# Designing a minibinder against a PadR family regulator

The target is a PadR family transcriptional regulator: MSQNKITSDLLRGHTDTMILRLLSEADRYGYEIVKMIAERSGGEYELKEATMYSSVRRLEAEGDIEWYWGDESQGGRRKYFRITEKGKATHASNKENWEYAKRVLENLL

The starting minibinder: HNSGRPLSRFEKDYLEFAYLRFPGFFPPGISDETAFEILMKNPEKAREAEEVLREYAKENGKEKEYEEFLRRRQ

Co-folded model of the target and the binder:
């Protein structure tokens, strides 16, 4: 009996889009992003913190997201991420490109 | 001792992983330099953040640079 596995290499090109999707729903701190991806995949995919950090740095450099310190009056500091208008456009474009790639690949796999 | 020395690129990455992994650990209203000193005084959290930094270096082809940074830090 074989089992399907989702490797990080399989999903490497999609990390940015997954993060942008979550941030389009609400501002979030880093560890929350990791937890939510595990939860929404039903435990089938676990985003590594290093991979998430690489993606966040890239998204920030491209102007797709920004960050701010959360409400510090509630205790220690938390670094929150927020999607920009550019990031919303990037997310939409990435989804469209994925739908196209999915259609093409179905004829080749 | 602490005279406001700017953090190196690798020290900033080290600290950023700690921010991501330990939300709420650092006191509010402090500088990055002070936060790094607090991290270094907590060996368990420093080790945990270092583990993420090593994985980051591996994913980005920077293992050599990262290990050199750690060697120099000692």
């Amino acid at each position: 009996m074989s089992q399907n596995k989702i490797t990080s290499d399989l999903l490497r090109g999609h990390t940015d889009t997954m993060i942008l999707r979550l941030l389009s729903e609400a501002d979030r701190y880093g560890y929350e992003i990791v937890k939510m991806i595990a939860e929404r995949s039903g435990g089938e995919y676990e985003l590594k913190e290093a991979t998430m950090y690489s993606s966040v740095r890239r998204l920030e450099a491209e102007g797709d997201i920004e960050w701010y310190w959360g409400d510090e009056s509630q205790g220690g500091r938390r670094k929150y991420f927020r999607i920009t208008e550019k990031g919303k456009a990037t997310h939409a474009s990435n989804k469209e490109n994925w739908e196209y790639a999915k259609r093409v690949l179905e004829n080749l796999l | 001792h602490n005279s406001g020395r700017p953090l190196s690129r690798f020290e900033k990455d080290y600290l950023e992983f700690a921010y991501l992994r330990f939300p709420g650990f650092f006191p509010p209203g402090i500088s990055d330099e002070t936060a790094f000193e607090i991290l270094m005084k907590n060996p368990e959290k420093a080790r945990e953040a270092e583990e993420v930094l090593r994985e980051y270096a591996k994913e980005n082809g920077k293992e050599k640079e990262y290990e050199e940074f750690l060697r120099r830090r000692q």

Every structure and every change in binding described here is a computed prediction, not a measurement.

## The binder's first helix and the loop beyond it

The first mutant is G24→Y, in the loop after the binder's helix 1. The glycine's backbone hydrogen-bonds to the backbone of target R77. Scored against the starting design, our incumbent, its predicted binding is equivalent, so the swap is not kept.

The tyrosine lies against target Q74 and R78 and hydrogen-bonds to both. However, the backbone bond disappears, and binder E55 loses hold of target K48 and A50. Gains and losses may cancel.

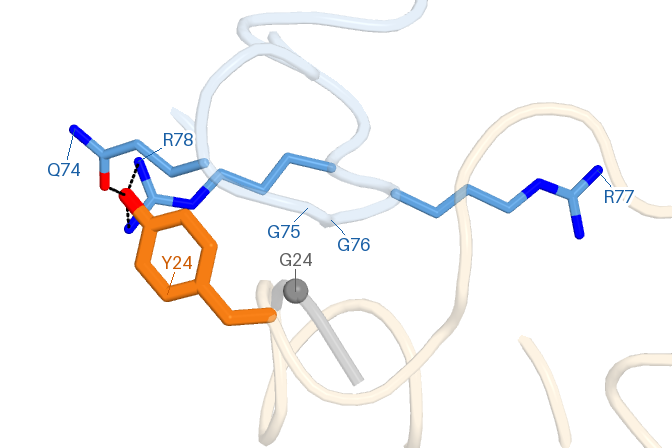
G24→Y beside target Q74, R77 and R78, with the old side chain in gray, the new one in orange and target residues in blue. Dashes in these pictures mark polar contacts in a single prediction; only those that persist from model to model count as bonds in the text.

Next is R21→Y in helix 1, where the arginine rests against target E49 and forms a salt bridge with it. The predicted consequence is weakened binding. The mutant has no reliably modelled position on the target, so the missing charge pair is only a plausible cause.

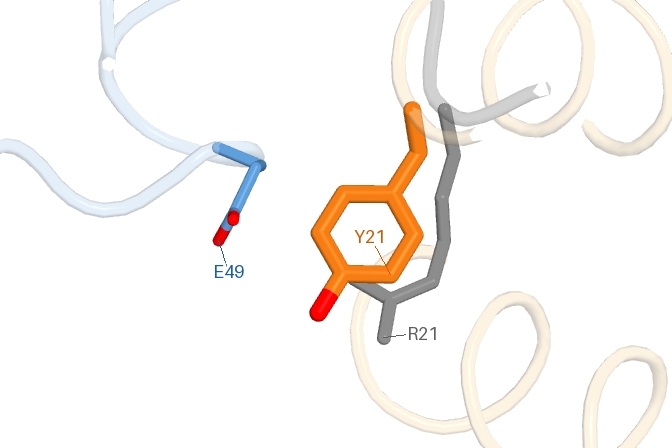
R21→Y near target E49.

R21→V replaces the same partner of target E49 with a small, branched side chain. If we introduce it, we see looser binding in the prediction. Again the complex is too uncertain to read. Both large and small neutral residues fall short, which suggests that the charge matters.

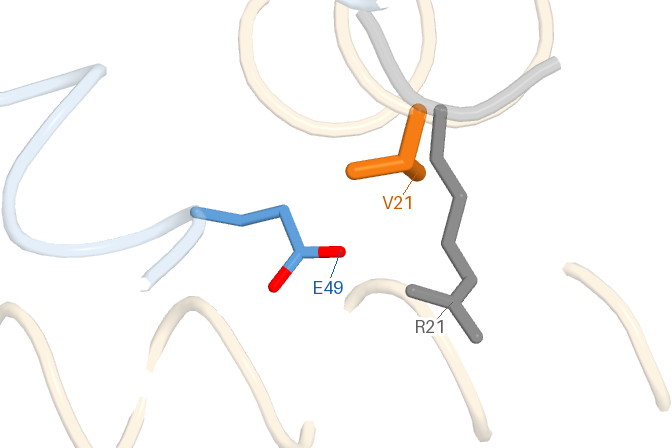
R21→V near target E49.

D13→E lengthens a helix 1 acid that touches and hydrogen-bonds to target Y53 and pairs with target R57. In a word, the predicted effect is neutral. Glutamate preserves the hydrogen bonding and the salt bridge, so the site seems to accept an acid of either length.

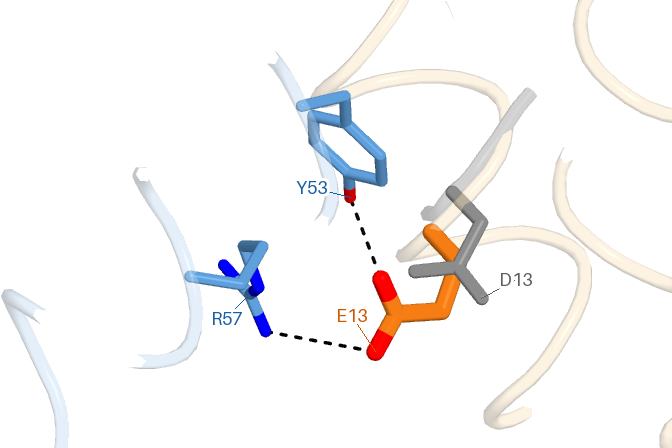
D13→E with target Y53 and R57.

L20→M changes a helix 1 leucine nestled against target M52, Y53 and F81. In the modelled complex, this mutant binds more favorably than the incumbent and takes its place.

Methionine keeps those neighbors and gains a backbone hydrogen bond with target Y31. Its flexible, unbranched side chain may let the helix settle more comfortably into this hydrophobic patch.

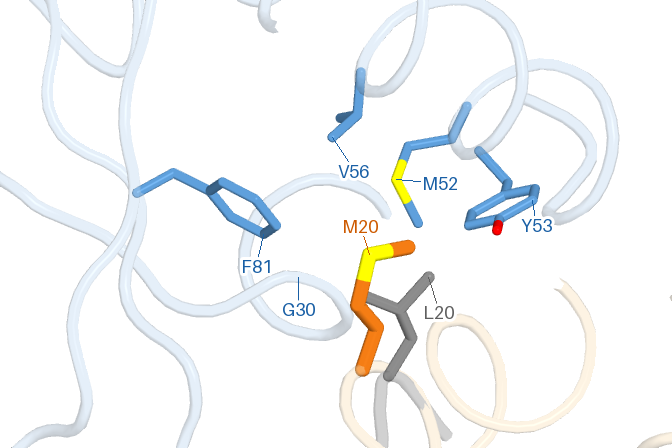
L20→M among target G30, M52, Y53, V56 and F81.

## Charged positions and flanking contacts

With M20 carried forward, E16→G removes a helix 1 side chain that leans on target Y53 and forms a salt bridge with target K79. Against the incumbent, its computed binding is judged equivalent. Glycine only grazes Y53 and cannot pair with K79, so that salt bridge probably contributes little overall.

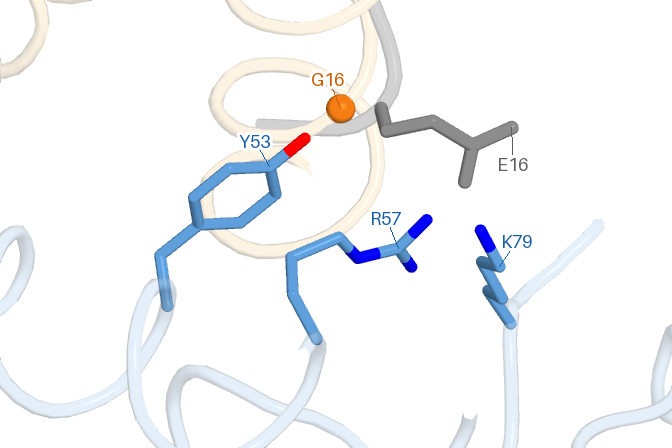
E16→G near target Y53, R57 and K79.

E16→H puts a ring in place of the same acid beside target Y53 and K79. The expected consequence is preserved binding. Histidine hydrogen-bonds to K79, though the glycine result suggests that this contact is optional.

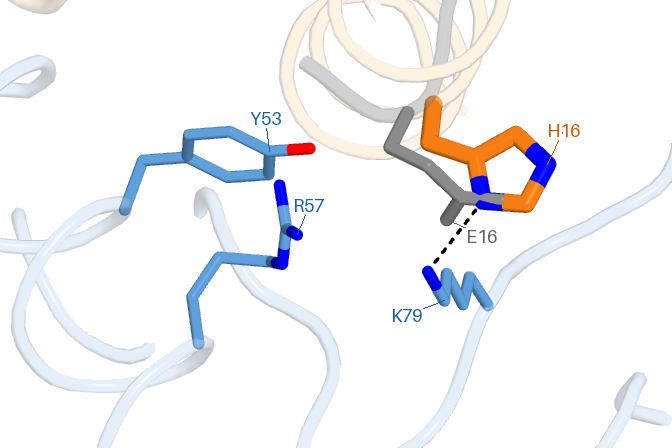
E16→H near target Y53, R57 and K79.

R9→E reverses a positive charge on helix 1 that sits close to the target's positive R57. Make this swap, and predicted binding holds steady. The glutamate finds no lasting partner, while binder E59 picks up contact with target A50. Any repulsion between the arginines is probably mild.

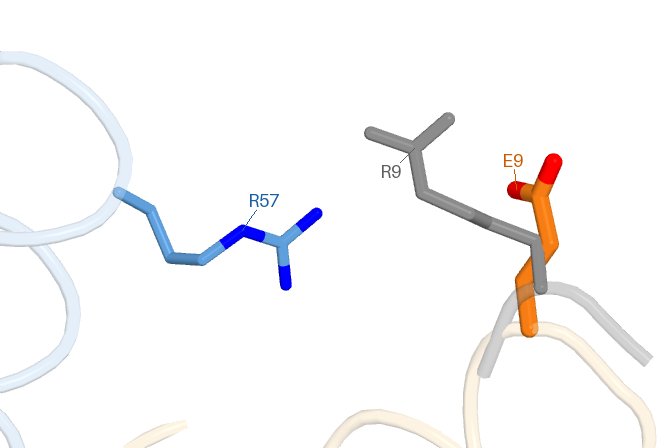
R9→E near target R57.

P28→A replaces a binder loop proline that rests on target E72. The one-word summary of the prediction is neutral. Alanine touches E72 too, so the proline ring appears unnecessary.

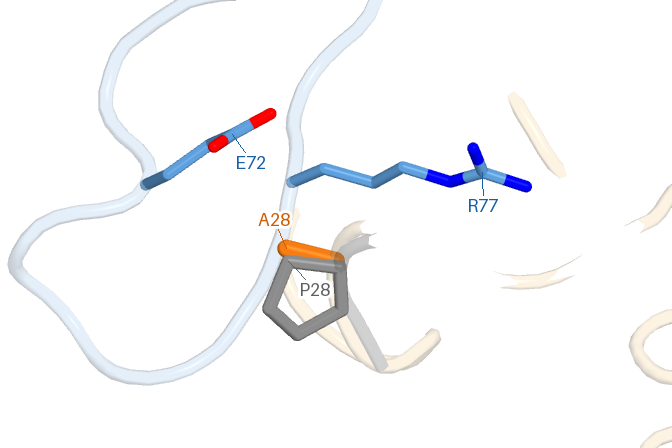
P28→A with target E72 and R77.

D13→V puts a hydrophobic residue where aspartate bonds to target Y53 and R57. The mutant is predicted to bind less favorably than the incumbent.

Valine still touches Y53 but offers neither the hydrogen bond nor the salt bridge, and binder N60 loses its hydrogen bond to target S54. Since glutamate is tolerated here, the acidic group looks like the useful feature.

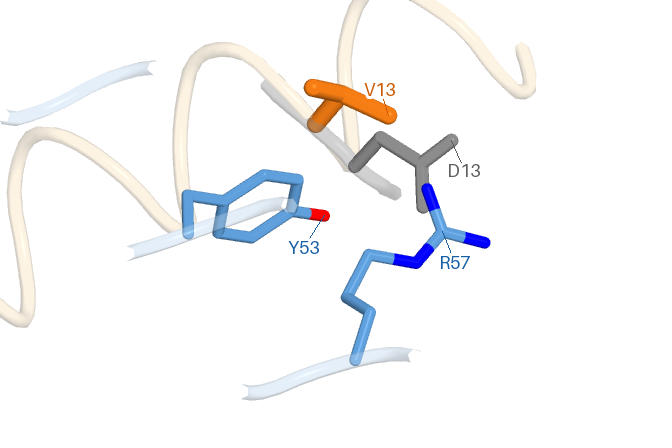
D13→V with target Y53 and R57.

R21→E reverses the charge of the arginine paired with target E49. Compared with the incumbent, its predicted binding is worse.

The new acid sits against E49, where like charges should repel. Binder M20 also loses contact with target Y31 and F81, and a hydrogen bond gained between binder Y56 and target R57 apparently cannot compensate. Every replacement tried for R21 points to a preference for positive charge.

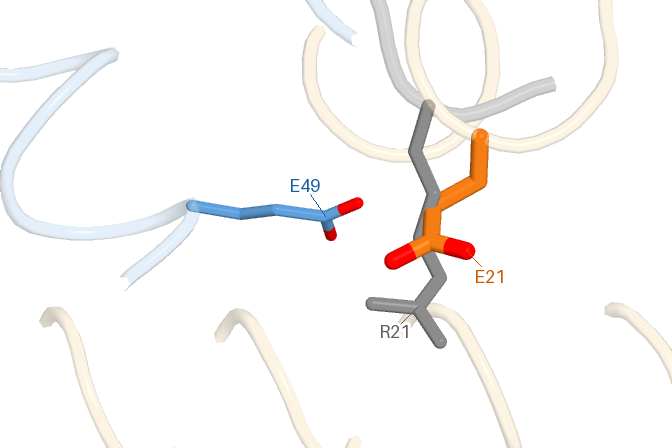
R21→E near target E49.

## Around the target's aromatic residues

Y19→M replaces a helix 1 tyrosine that lies against target W69 and hydrogen-bonds to target R77. The computed result is preserved binding.

Methionine touches both residues, and the surrounding contacts shift. Among other changes, binder D32 gains a salt bridge with target R77, while binder M20 lets go of target Y31 and F81. The trade appears to be about even.

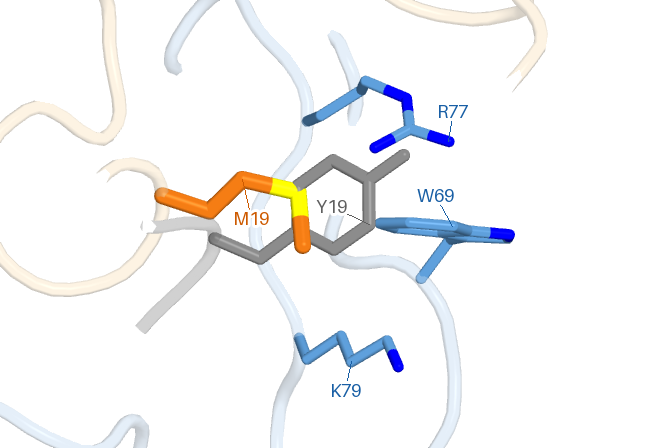
Y19→M with target W69, R77 and K79.

F17→L trades a helix 1 aromatic ring, which presses against target Y53, for a smaller aliphatic side chain. Introduce it, and we see far tighter predicted binding. This mutant becomes the incumbent, carrying both L17 and M20.

Leucine touches Y53 just as phenylalanine does, so the contacts do not explain the large gain. It may fit with less crowding, or help through its stronger preference for helices.

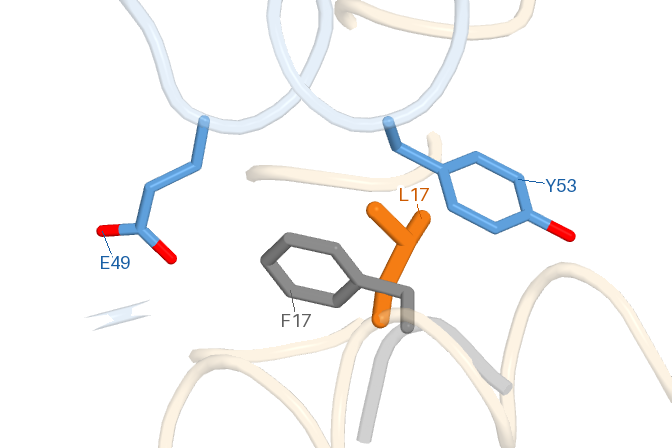
F17→L with target E49 and Y53.

M20→L restores the original leucine, now alongside L17. The methionine it replaces touches target G30, M52 and Y53 and shares a backbone hydrogen bond with target Y31. In a word, the prediction is neutral, and M20 stays.

Leucine contacts target M52, Y53 and F81 without that bond. Methionine's earlier advantage may therefore depend on its neighbors: binder position 17 is about a helical turn away and also touches Y53.

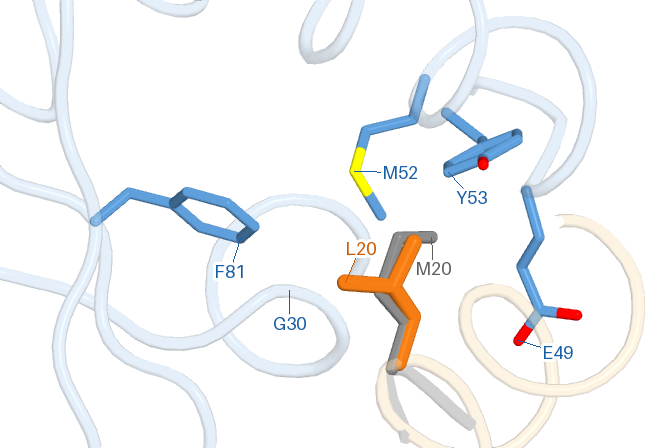
M20→L among target G30, E49, M52, Y53 and F81.

## The loops and the target's R77 and K79

F25→Y adds a hydroxyl to a binder loop residue with no persistent target contact. In the computed complex, it binds about as favorably as the incumbent. Tyrosine finds no partner either, which probably explains the lack of change.

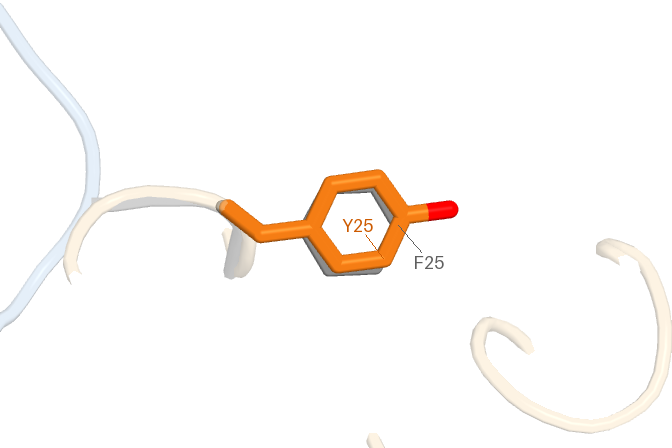
F25→Y, with no target residue close enough to be drawn.

Y19→R puts a positive charge where tyrosine meets target W69 and R77. Set against the incumbent, its modelled binding is judged worse.

Arginine still reaches W69, but the hydrogen bond to R77 is gone. So are the backbone bonds from binder G24 and F26 to target R77, and from binder M20 to target Y31. Since uncharged methionine is tolerated here, repulsion from R77 may be unsettling the adjoining loop.

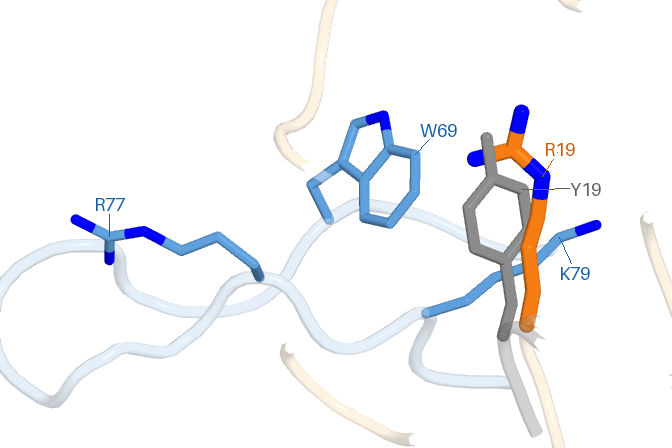
Y19→R with target W69, R77 and K79.

S8→T adds a methyl group just before helix 1, where serine has no regular contact with the target. The predicted consequence is unchanged binding. Threonine makes no lasting contact either, so the position likely lies outside the interface.

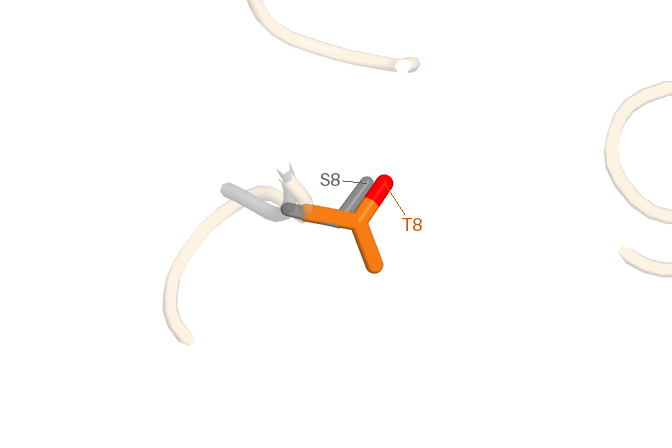
S8→T, with no target residue near enough to appear.

E16→D shortens the binder acid that meets target Y53 and K79. With this swap, we see steady binding in the prediction. Aspartate keeps both contacts and adds a hydrogen bond to Y53, while binder D32 pairs with target R77. Lost backbone bonds, from binder M20 to target Y31 and from binder G24 to target R77, may offset these gains.

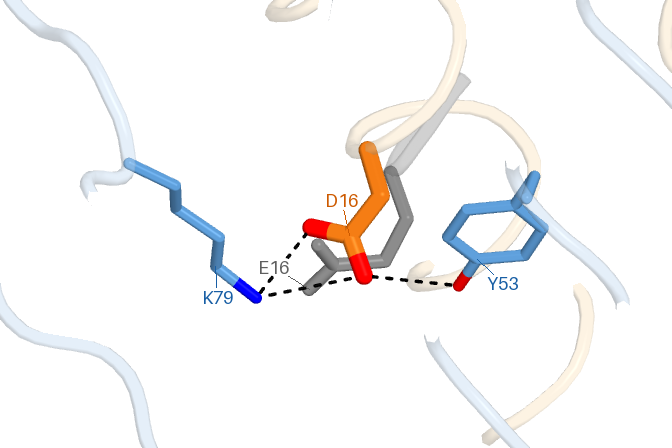
E16→D with target Y53 and K79.

E16→N exchanges that same neighbor of target Y53 and K79 for an uncharged amide. Summed up in a word, the computed outcome is neutral. Asparagine hydrogen-bonds to both residues, while binder G24 loses its backbone bond to target R77. Once more, the charge at position 16 seems dispensable.

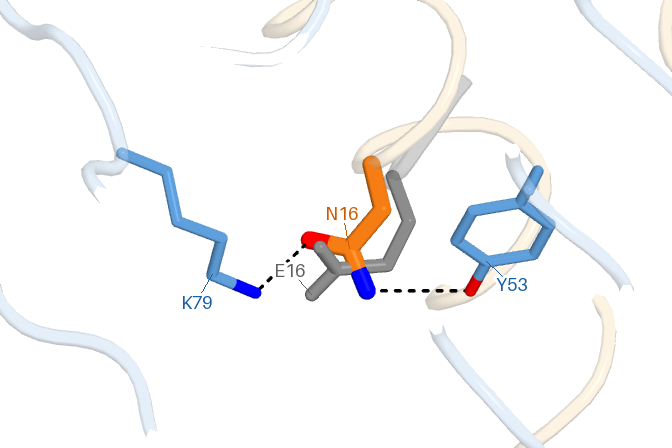
E16→N with target Y53 and K79.

## The interface as a whole

The best design carries F17→L and L20→M. It is predicted to bind far better than the starting design, and its interface is modelled with confidence.

Its sequence: HNSGRPLSRFEKDYLELAYMRFPGFFPPGISDETAFEILMKNPEKAREAEEVLREYAKENGKEKEYEEFLRRRQ

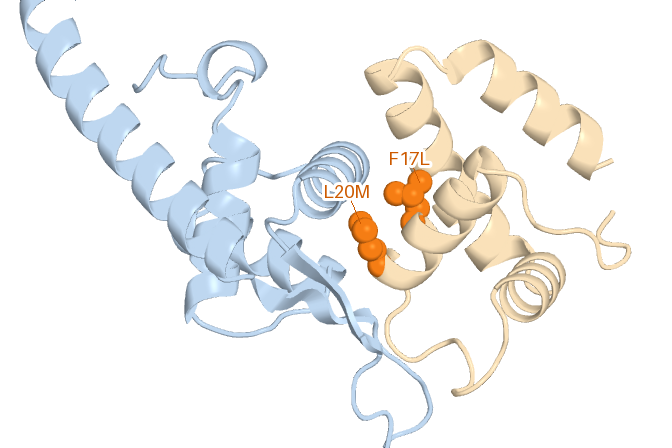
The final complex, with the target in pale blue, the binder in pale orange and the side chains changed by F17→L and L20→M as orange spheres.

What does this target want? The predictions favor aliphatic side chains on helix 1, facing the patch around target Y53. Leucine at binder position 17 brings the largest gain. Methionine at 20 helps alongside F17, but leucine does about as well once L17 is present.

They also favor complementary charges on either side of that patch: an acid at binder position 13 for target Y53 and R57, and arginine at 21 for target E49. At position 19, tyrosine or methionine suits target W69 and R77. The backbone of the binder's loop also holds R77, and binder V52, Y56, E59 and N60 on helix 3 meet the target between E49 and S54, though no swap tests that helix.

Binder position 16 accepts every residue tried, and the swaps at 8, 9, 24, 25 and 28 make little predicted difference. The changes to avoid, according to the predictions, are replacing the acid at 13 with a hydrophobic residue, removing or reversing the positive charge at 21, and putting arginine at 19 beside the target's own R77.